Student: The target is a sigma-70 region domain containing protein from metagenomes, possibly just one domain of it: MEYTEIREYLERNNEPQLTPDELDHVAMCCEHISWWYHEGYPLGSFLTAVVRNDLMEAVFQADYINSKALKLYAWFLTWCLPADWRQKANGL

The starting minibinder has 94 residues: SAEEELQAQLLEFAERGAEFVLEFFYADLLYEAEEGEYSAEEGKASFQKFLKSFRKQFLKRGMDEAALDEILEDMQEEFDEIIEEIEELIAAAQ

In silico complex, binder last:
């Protein structure tokens, strides 16, 4: 998915009520996840924990913005990526 | 007070973490059901192991035990509903 599509998805699903700037940040991170899935883009420690299903690590590594957005990352992975993203994460 | 602020922050963090966790467990169980690899027993065991870790980590950070146990009870109830939903989906997929 391209950044614009991701940004529109997050805005439609903005239950956590992130500000526009916060949504921009989360959309950038979701785009990095998309790059990782399609092209092997290297992820930082927080996003690595998210895609590896290392849930406690993700919860405690989240900064202020990401702690509000944890549900959005789960929704993005579940509904916006092909179903085999979990199998690709096993190599991390 | 500083204690009240700490407990409020820990409560918010635990509630957001609980939502995140339950979304992932739901997505995992749904994926396993679609792939024909669903096991209620393995899913339940994994969730119990996770709850123990969740409780340990928040107690270590000083969260009030009664408030934390209430969140864990709510997480358990929601997880049980997820299991029921997944099993209904499996039964309906004839």
């Amino acid at each position: 998915m391209e950044y614009t599509e991701i940004r529109e998805y997050l805005e439609r699903n903005n239950e956590p009520q992130l500000t526009p700037d916060e949504l921009d940040h989360v959309a950038m991170c979701c785009e990095h996840i998309s790059w990782w899935y399609h092209e092997g883009y290297p992820l930082g420690s927080f996003l690595t924990a998210v895609v590896r299903n290392d849930l406690m690590e993700a919860v405690f590594q989240a900064d202020y913005i990401n702690s509000k957005a944890l549900k959005l990352y789960a929704w993005f992975l579940t509904w916006c990526l092909p179903a085999d993203w979990r199998q690709k994460a096993n190599g991390l | 007070s500083a204690e009240e602020e700490l407990q409020a922050q820990l409560l918010e963090f635990a509630e957001r973490g609980a939502e995140f966790v339950l979304e992932f467990f739901y997505a995992d169980l749904l994926y396993e059901a679609e792939e024909g690899e669903y096991s209620a027993e393995e899913g339940k065991a994994s969730f119990q192991k996770f709850l123990k870790s969740f409780r340990k980590q928040f107690l270590k950070r000083g969260m009030d035990e009664a408030a934390l146990d209430e969140i864990l009870e709510d997480m358990q109830e929601e997880f049980d509903e997820i299991i029921e939903e997944i099993e209904e989906l499996i039964a309906a997929a004839q």

Where does it sit?

Tutor: Its first two helices cover a mostly helical site, with the target's hydrophobic L55, M56, V59, F60, L70 and A74 alongside its charged K68, K71 and R86. Every structure and binding effect here is computed rather than measured.

Student: Would the binder's A27W variant, changed in helix 1, bind more weakly than the start, or more strongly?

Tutor: Probably neither; they are predicted to be roughly equal. Tryptophan keeps alanine's contact with target T78 and reaches W79, while binder Y31 loses target A83. The starting design stays.

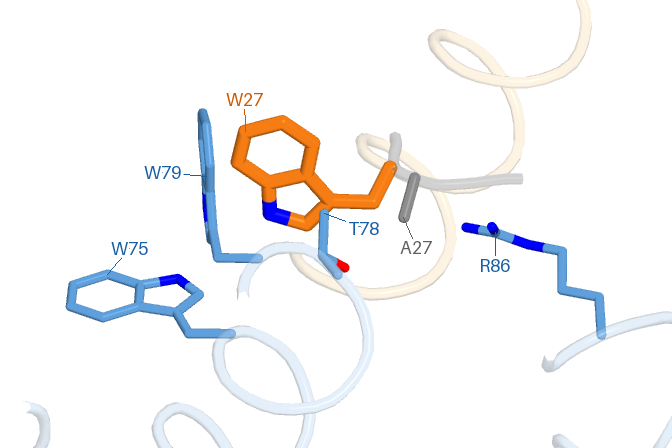
A27W is shown with target W75, T78, W79 and R86, with the old side chain gray, the new one orange and target residues blue. The close-ups each come from a single predicted structure, whose polar contacts are dashed; the text goes by what most predictions agree on, which may be fewer bonds.

Student: Is F25I, in the same helix, expected to increase affinity?

Tutor: No change is expected. Phenylalanine rests against target L55, whereas isoleucine has no steady partner, suggesting that this contact is dispensable.

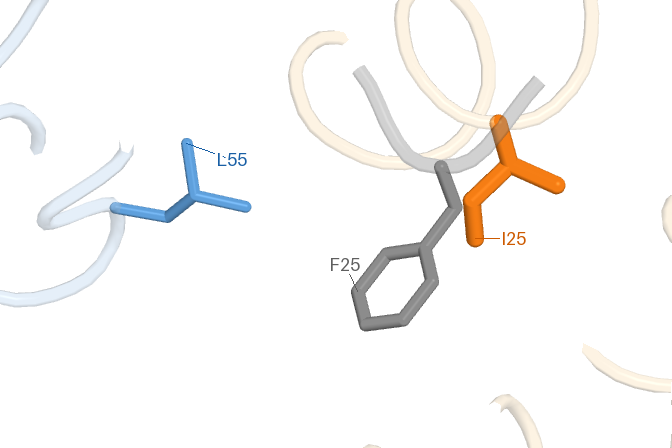
F25I is shown beside target L55.

Student: Can you tell me whether F24D damages the interface?

Tutor: Yes, predicted binding suffers. F24, in helix 1, nestles among target L55, A74, L77 and W85. The variant cannot be placed reliably, but burying a charge there is plausibly costly.

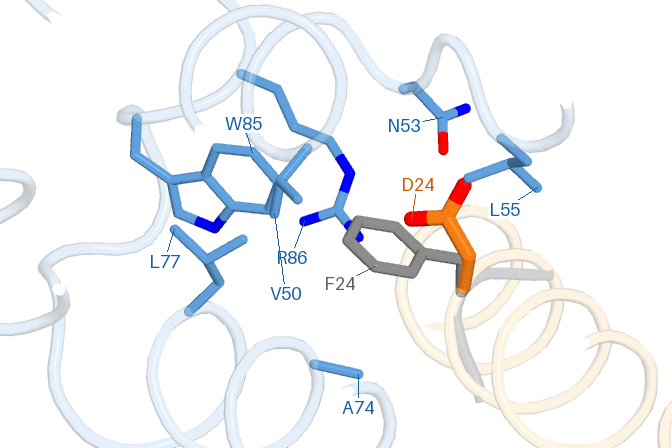
F24D is laid onto the earlier design's pose near target L55, A74, L77 and W85.

Student: My colleague thinks R61W, in helix 2, binds more poorly than the best design so far. Is that true?

Tutor: Yes, the prediction agrees. Arginine lies against target F60. With tryptophan the binding arrangement is uncertain, so contacts cannot explain the decline.

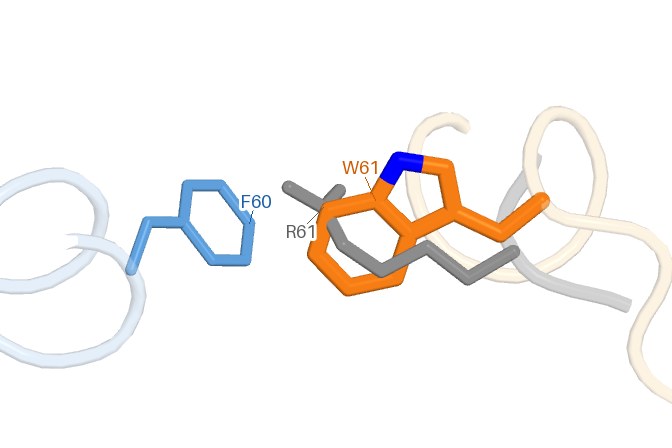
R61W is shown beside target F60.

Student: Is F50A likely to make the binder stickier?

Tutor: No, modelled binding is about unchanged. Alanine gives up this helix 2 position's packing against target L55 and M56. Elsewhere, binder R16 and E23 lose packing with target K68 and W75, while binder Y26 and E34 pick up target W75 and W79, perhaps compensating.

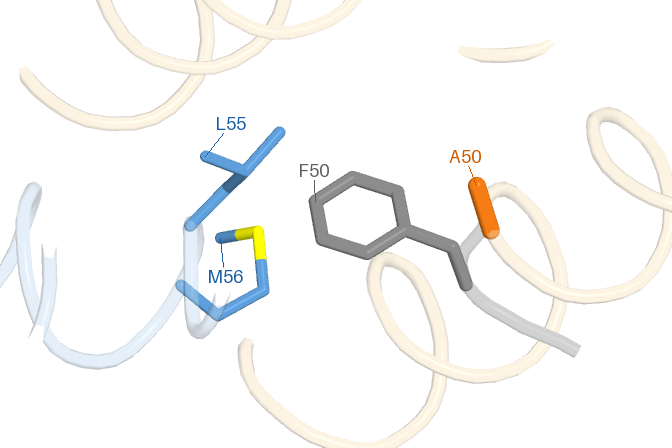
F50A is shown with target L55 and M56.

Student: Would V21L be expected to raise or lower binding?

Tutor: Neither, by the prediction. Both side chains reach from helix 1 to target L55, although binder F50 loses target M56. A slightly larger aliphatic residue seems tolerable.

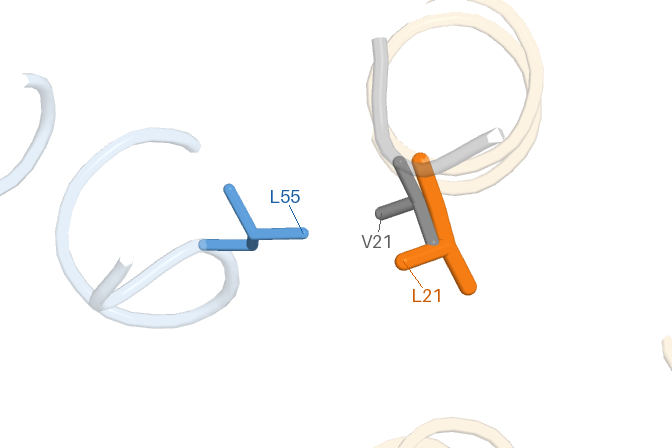
V21L is shown beside target L55.

Student: Would the D28K variant bind more weakly or more strongly?

Tutor: Probably neither; computed binding is roughly equal. D28, in helix 1, hydrogen-bonds to target N53 and forms a salt bridge with R86. Reversing the charge should disrupt that, but the variant has no dependable pose, so the tie remains unexplained.

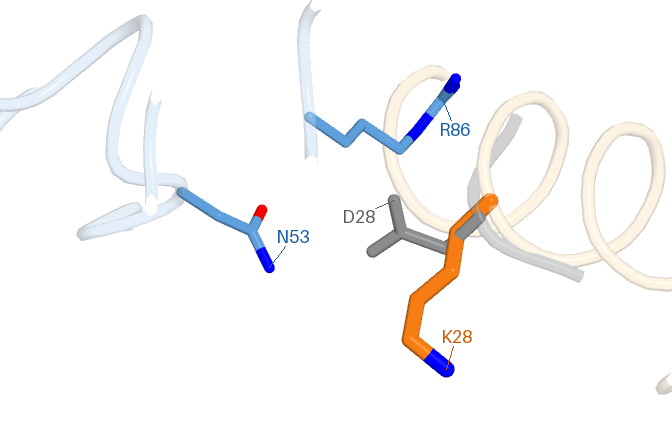
D28K is shown with target N53 and R86.

Student: Is S53F, in helix 2, expected to increase affinity?

Tutor: No, a decrease is expected. Serine only grazes target M56. A bulky ring may not fit there, though the variant's placement is too uncertain to tell.

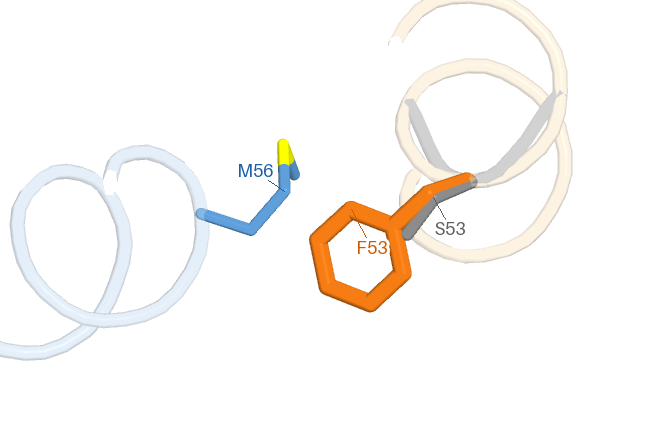
S53F is laid onto the earlier design's pose beside target M56.

Student: Would you say F24M damages the interface?

Tutor: No, predicted binding benefits greatly, making this the best design so far. Methionine keeps target L55 and A74, while in this model the ring's contacts with L77 and W85 disappear, as does binder E23's packing against target K71. A flexible hydrophobic chain may fit this pocket better than either a rigid ring or a charged aspartate.

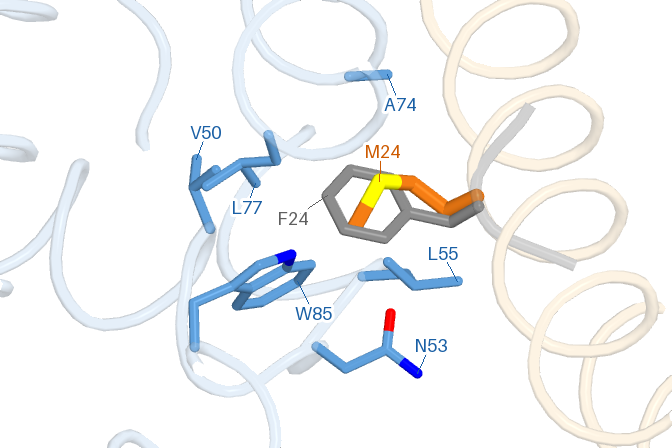
F24M is shown with target L55, A74, L77 and W85.

Student: My colleague thinks adding G17A makes that design bind more poorly. What is your opinion?

Tutor: No, it is predicted to bind more strongly, and the substitution is carried forward with F24M. Glycine hardly reaches target V59 and L70, whereas alanine settles against V59. Its methyl group probably fills a small gap and may also steady helix 1.

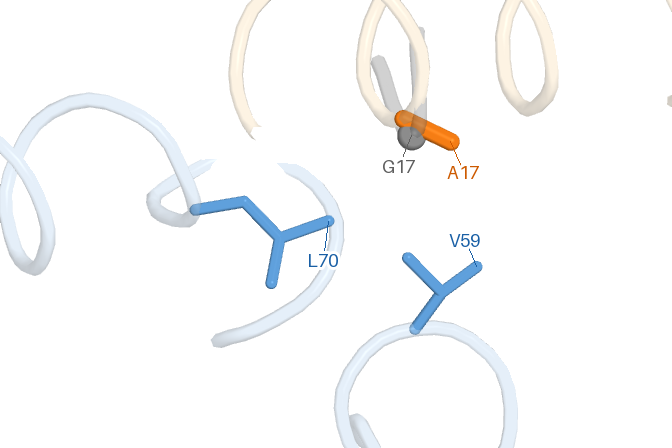
G17A is shown with target V59 and L70.

Student: Is F20G likely to make the binder stickier?

Tutor: No, far less sticky in the prediction. From helix 1, F20 contacts target L55, A58, V59, L70 and A74; glycine merely brushes L70 and K71. Binder E19 also loses its packing and salt bridge with target K71, and binder M24 loses target L77, which it touches in the best design so far. Removing the ring probably hollows out the interface.

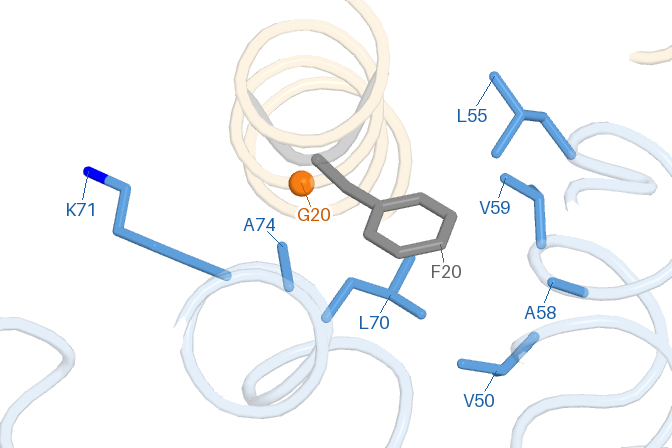
F20G is shown with target L55, A58, V59, L70, K71 and A74.

Student: Would E19D, next door, raise or lower binding?

Tutor: Neither, as modelled. The shorter acid retains the packing and salt bridge with target K71 and no longer sits close to the like-charged target E15. Binder Y31 gains packing against target Q87, without evident benefit. E19 stays.

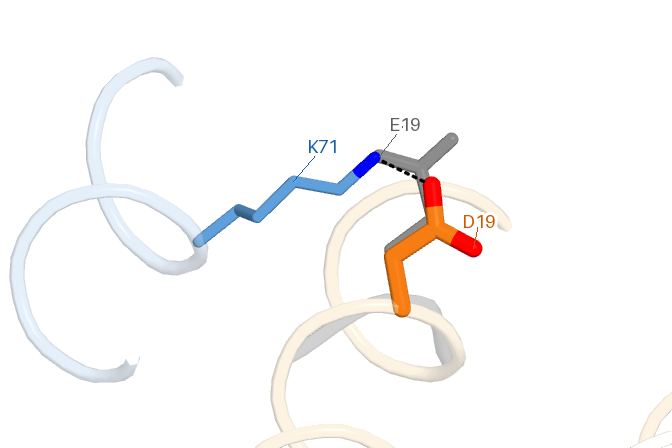
E19D is shown beside target K71.

Student: Would the F13L variant bind more weakly than the best design so far, or more strongly?

Tutor: More strongly, the prediction says, so it is kept. In helix 1, leucine holds on to target V59 and F60 but gives up S67, and binder F58 gains target M56. The smaller side chain may let its neighbours settle closer.

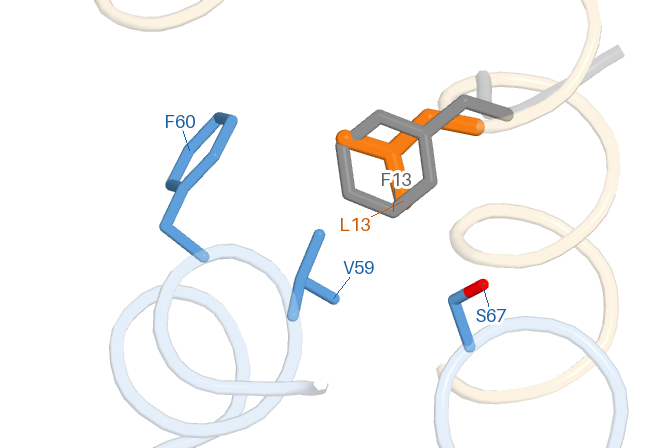
F13L is shown with target V59, F60 and S67.

Student: Is R16Q, one turn along, expected to increase affinity?

Tutor: No change is expected. Arginine now only skims target E15, P16, S67, K68 and L70. Glutamine leans on K68, while binder E19 moves away from target E15 and loses packing with K71. These shifts may cancel out.

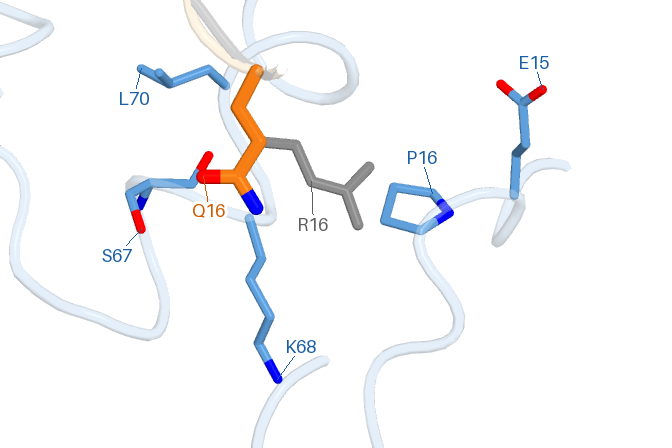
R16Q is shown with target E15, P16, S67, K68 and L70.

Student: Can you tell me whether F20I damages the interface?

Tutor: Yes, computed binding suffers badly, and no trustworthy pose emerges. Isoleucine is hydrophobic, but its short, branched shape presumably cannot span target L55, A58, V59, L70 and A74 as the ring does.

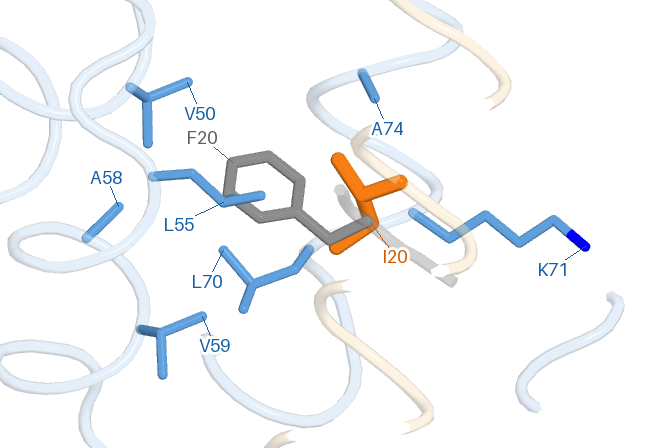
F20I is shown with target L55, A58, V59, L70 and A74.

Student: Is it true, as my colleague thinks, that V21Y binds more poorly?

Tutor: Yes, far more poorly in the prediction. Tyrosine touches target L55 as valine does, but binder F50 loses that residue, while binder F20 gains target V50. Since leucine is tolerated, the ring's bulk or its hydroxyl may be responsible; the contacts alone hardly explain so large a drop.

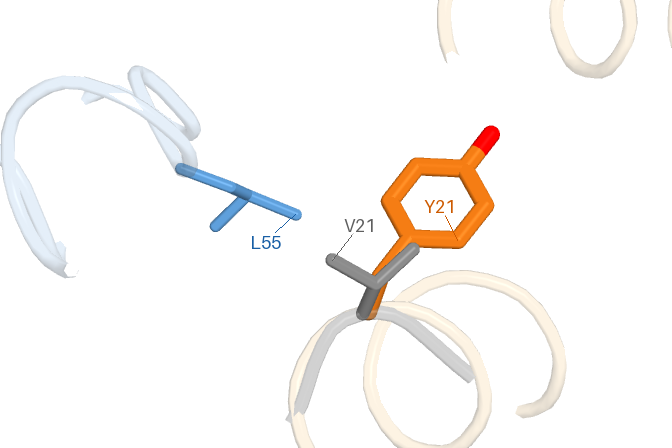
V21Y is shown beside target L55.

Student: Is F20N likely to make the binder stickier?

Tutor: No, it is expected to be much less sticky. Its placement is unresolved, but a small polar amide seems a poor replacement for a ring amid target L55, V59 and L70, consistent with the glycine and isoleucine trials.

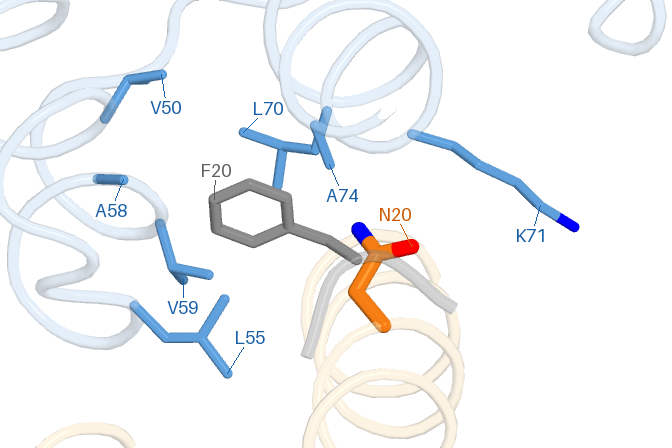
F20N is shown with target L55, A58, V59, L70 and A74.

Student: Relative to the best design so far, would L13Y raise or lower binding?

Tutor: Lower it sharply, as modelled. Tyrosine keeps leucine's contacts with target V59 and F60, adds S67 and hydrogen-bonds to the V59 backbone. Those gains do not explain the loss. Phenylalanine also trails leucine, so perhaps a ring crowds this spot, and stripping water from the hydroxyl may cost more than the bond repays.

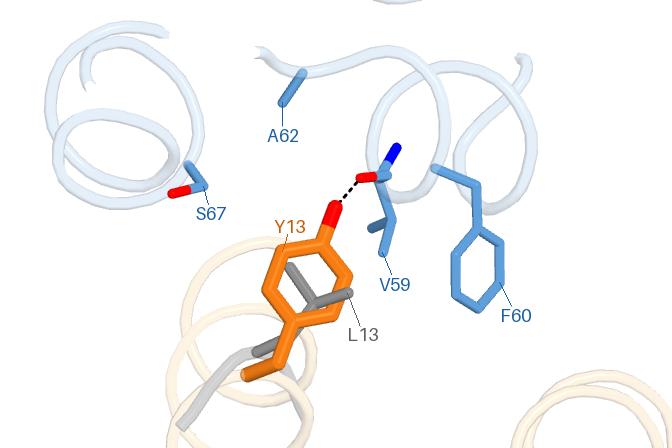
L13Y is shown with target V59, F60, A62 and S67.

Student: Would the R16E variant bind more weakly or more strongly?

Tutor: Probably neither; predicted binding is comparable, so R16 stays. Glutamate trades arginine's glancing contacts for packing against target K68. Positive, neutral and negative side chains fare alike, suggesting that charge matters little here.

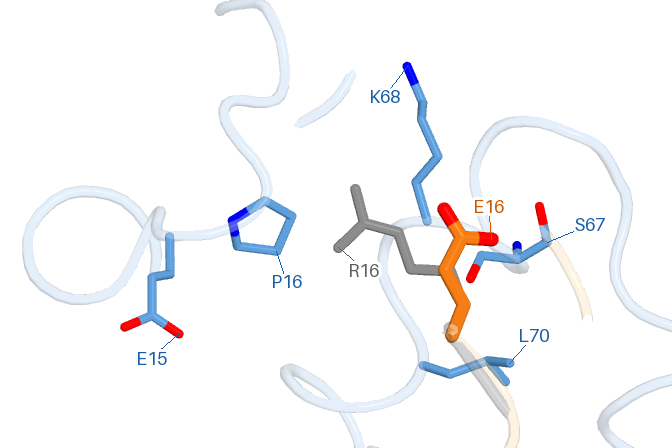
R16E is shown with target E15, P16, S67, K68 and L70.

Student: Which design is best overall?

Tutor: The one carrying F13L, G17A and F24M, predicted to bind far better than the start, with a confidently modelled interface: SAEEELQAQLLELAERAAEFVLEMFYADLLYEAEEGEYSAEEGKASFQKFLKSFRKQFLKRGMDEAALDEILEDMQEEFDEIIEEIEELIAAAQ

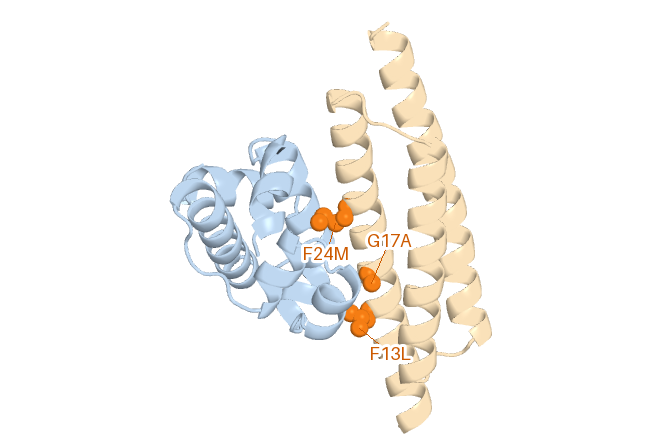
The whole final complex is shown with the target pale blue, the binder pale orange and the side chains from F13L, G17A and F24M as orange spheres.

Student: So what does this target want from a binder?

Tutor: The predictions favor a closely fitted hydrophobic face on helix 1, covering target L55, V59, F60, L70 and A74. On the binder, that means phenylalanine at 20, flexible methionine at 24, leucine at 13, alanine at 17, and valine or leucine at 21. Helix 2 covers target M56 and F60, with serine preferred to phenylalanine at binder position 53 and arginine to tryptophan at 61.

Either acid at binder position 19 pairs with target K71, and binder positions 16, 25, 27, 50 and, less certainly, 28 tolerate the substitutions tried. The predictions argue against losing the ring at 20, putting aspartate at 24, or placing tyrosine at 13 or 21, even where it adds contacts.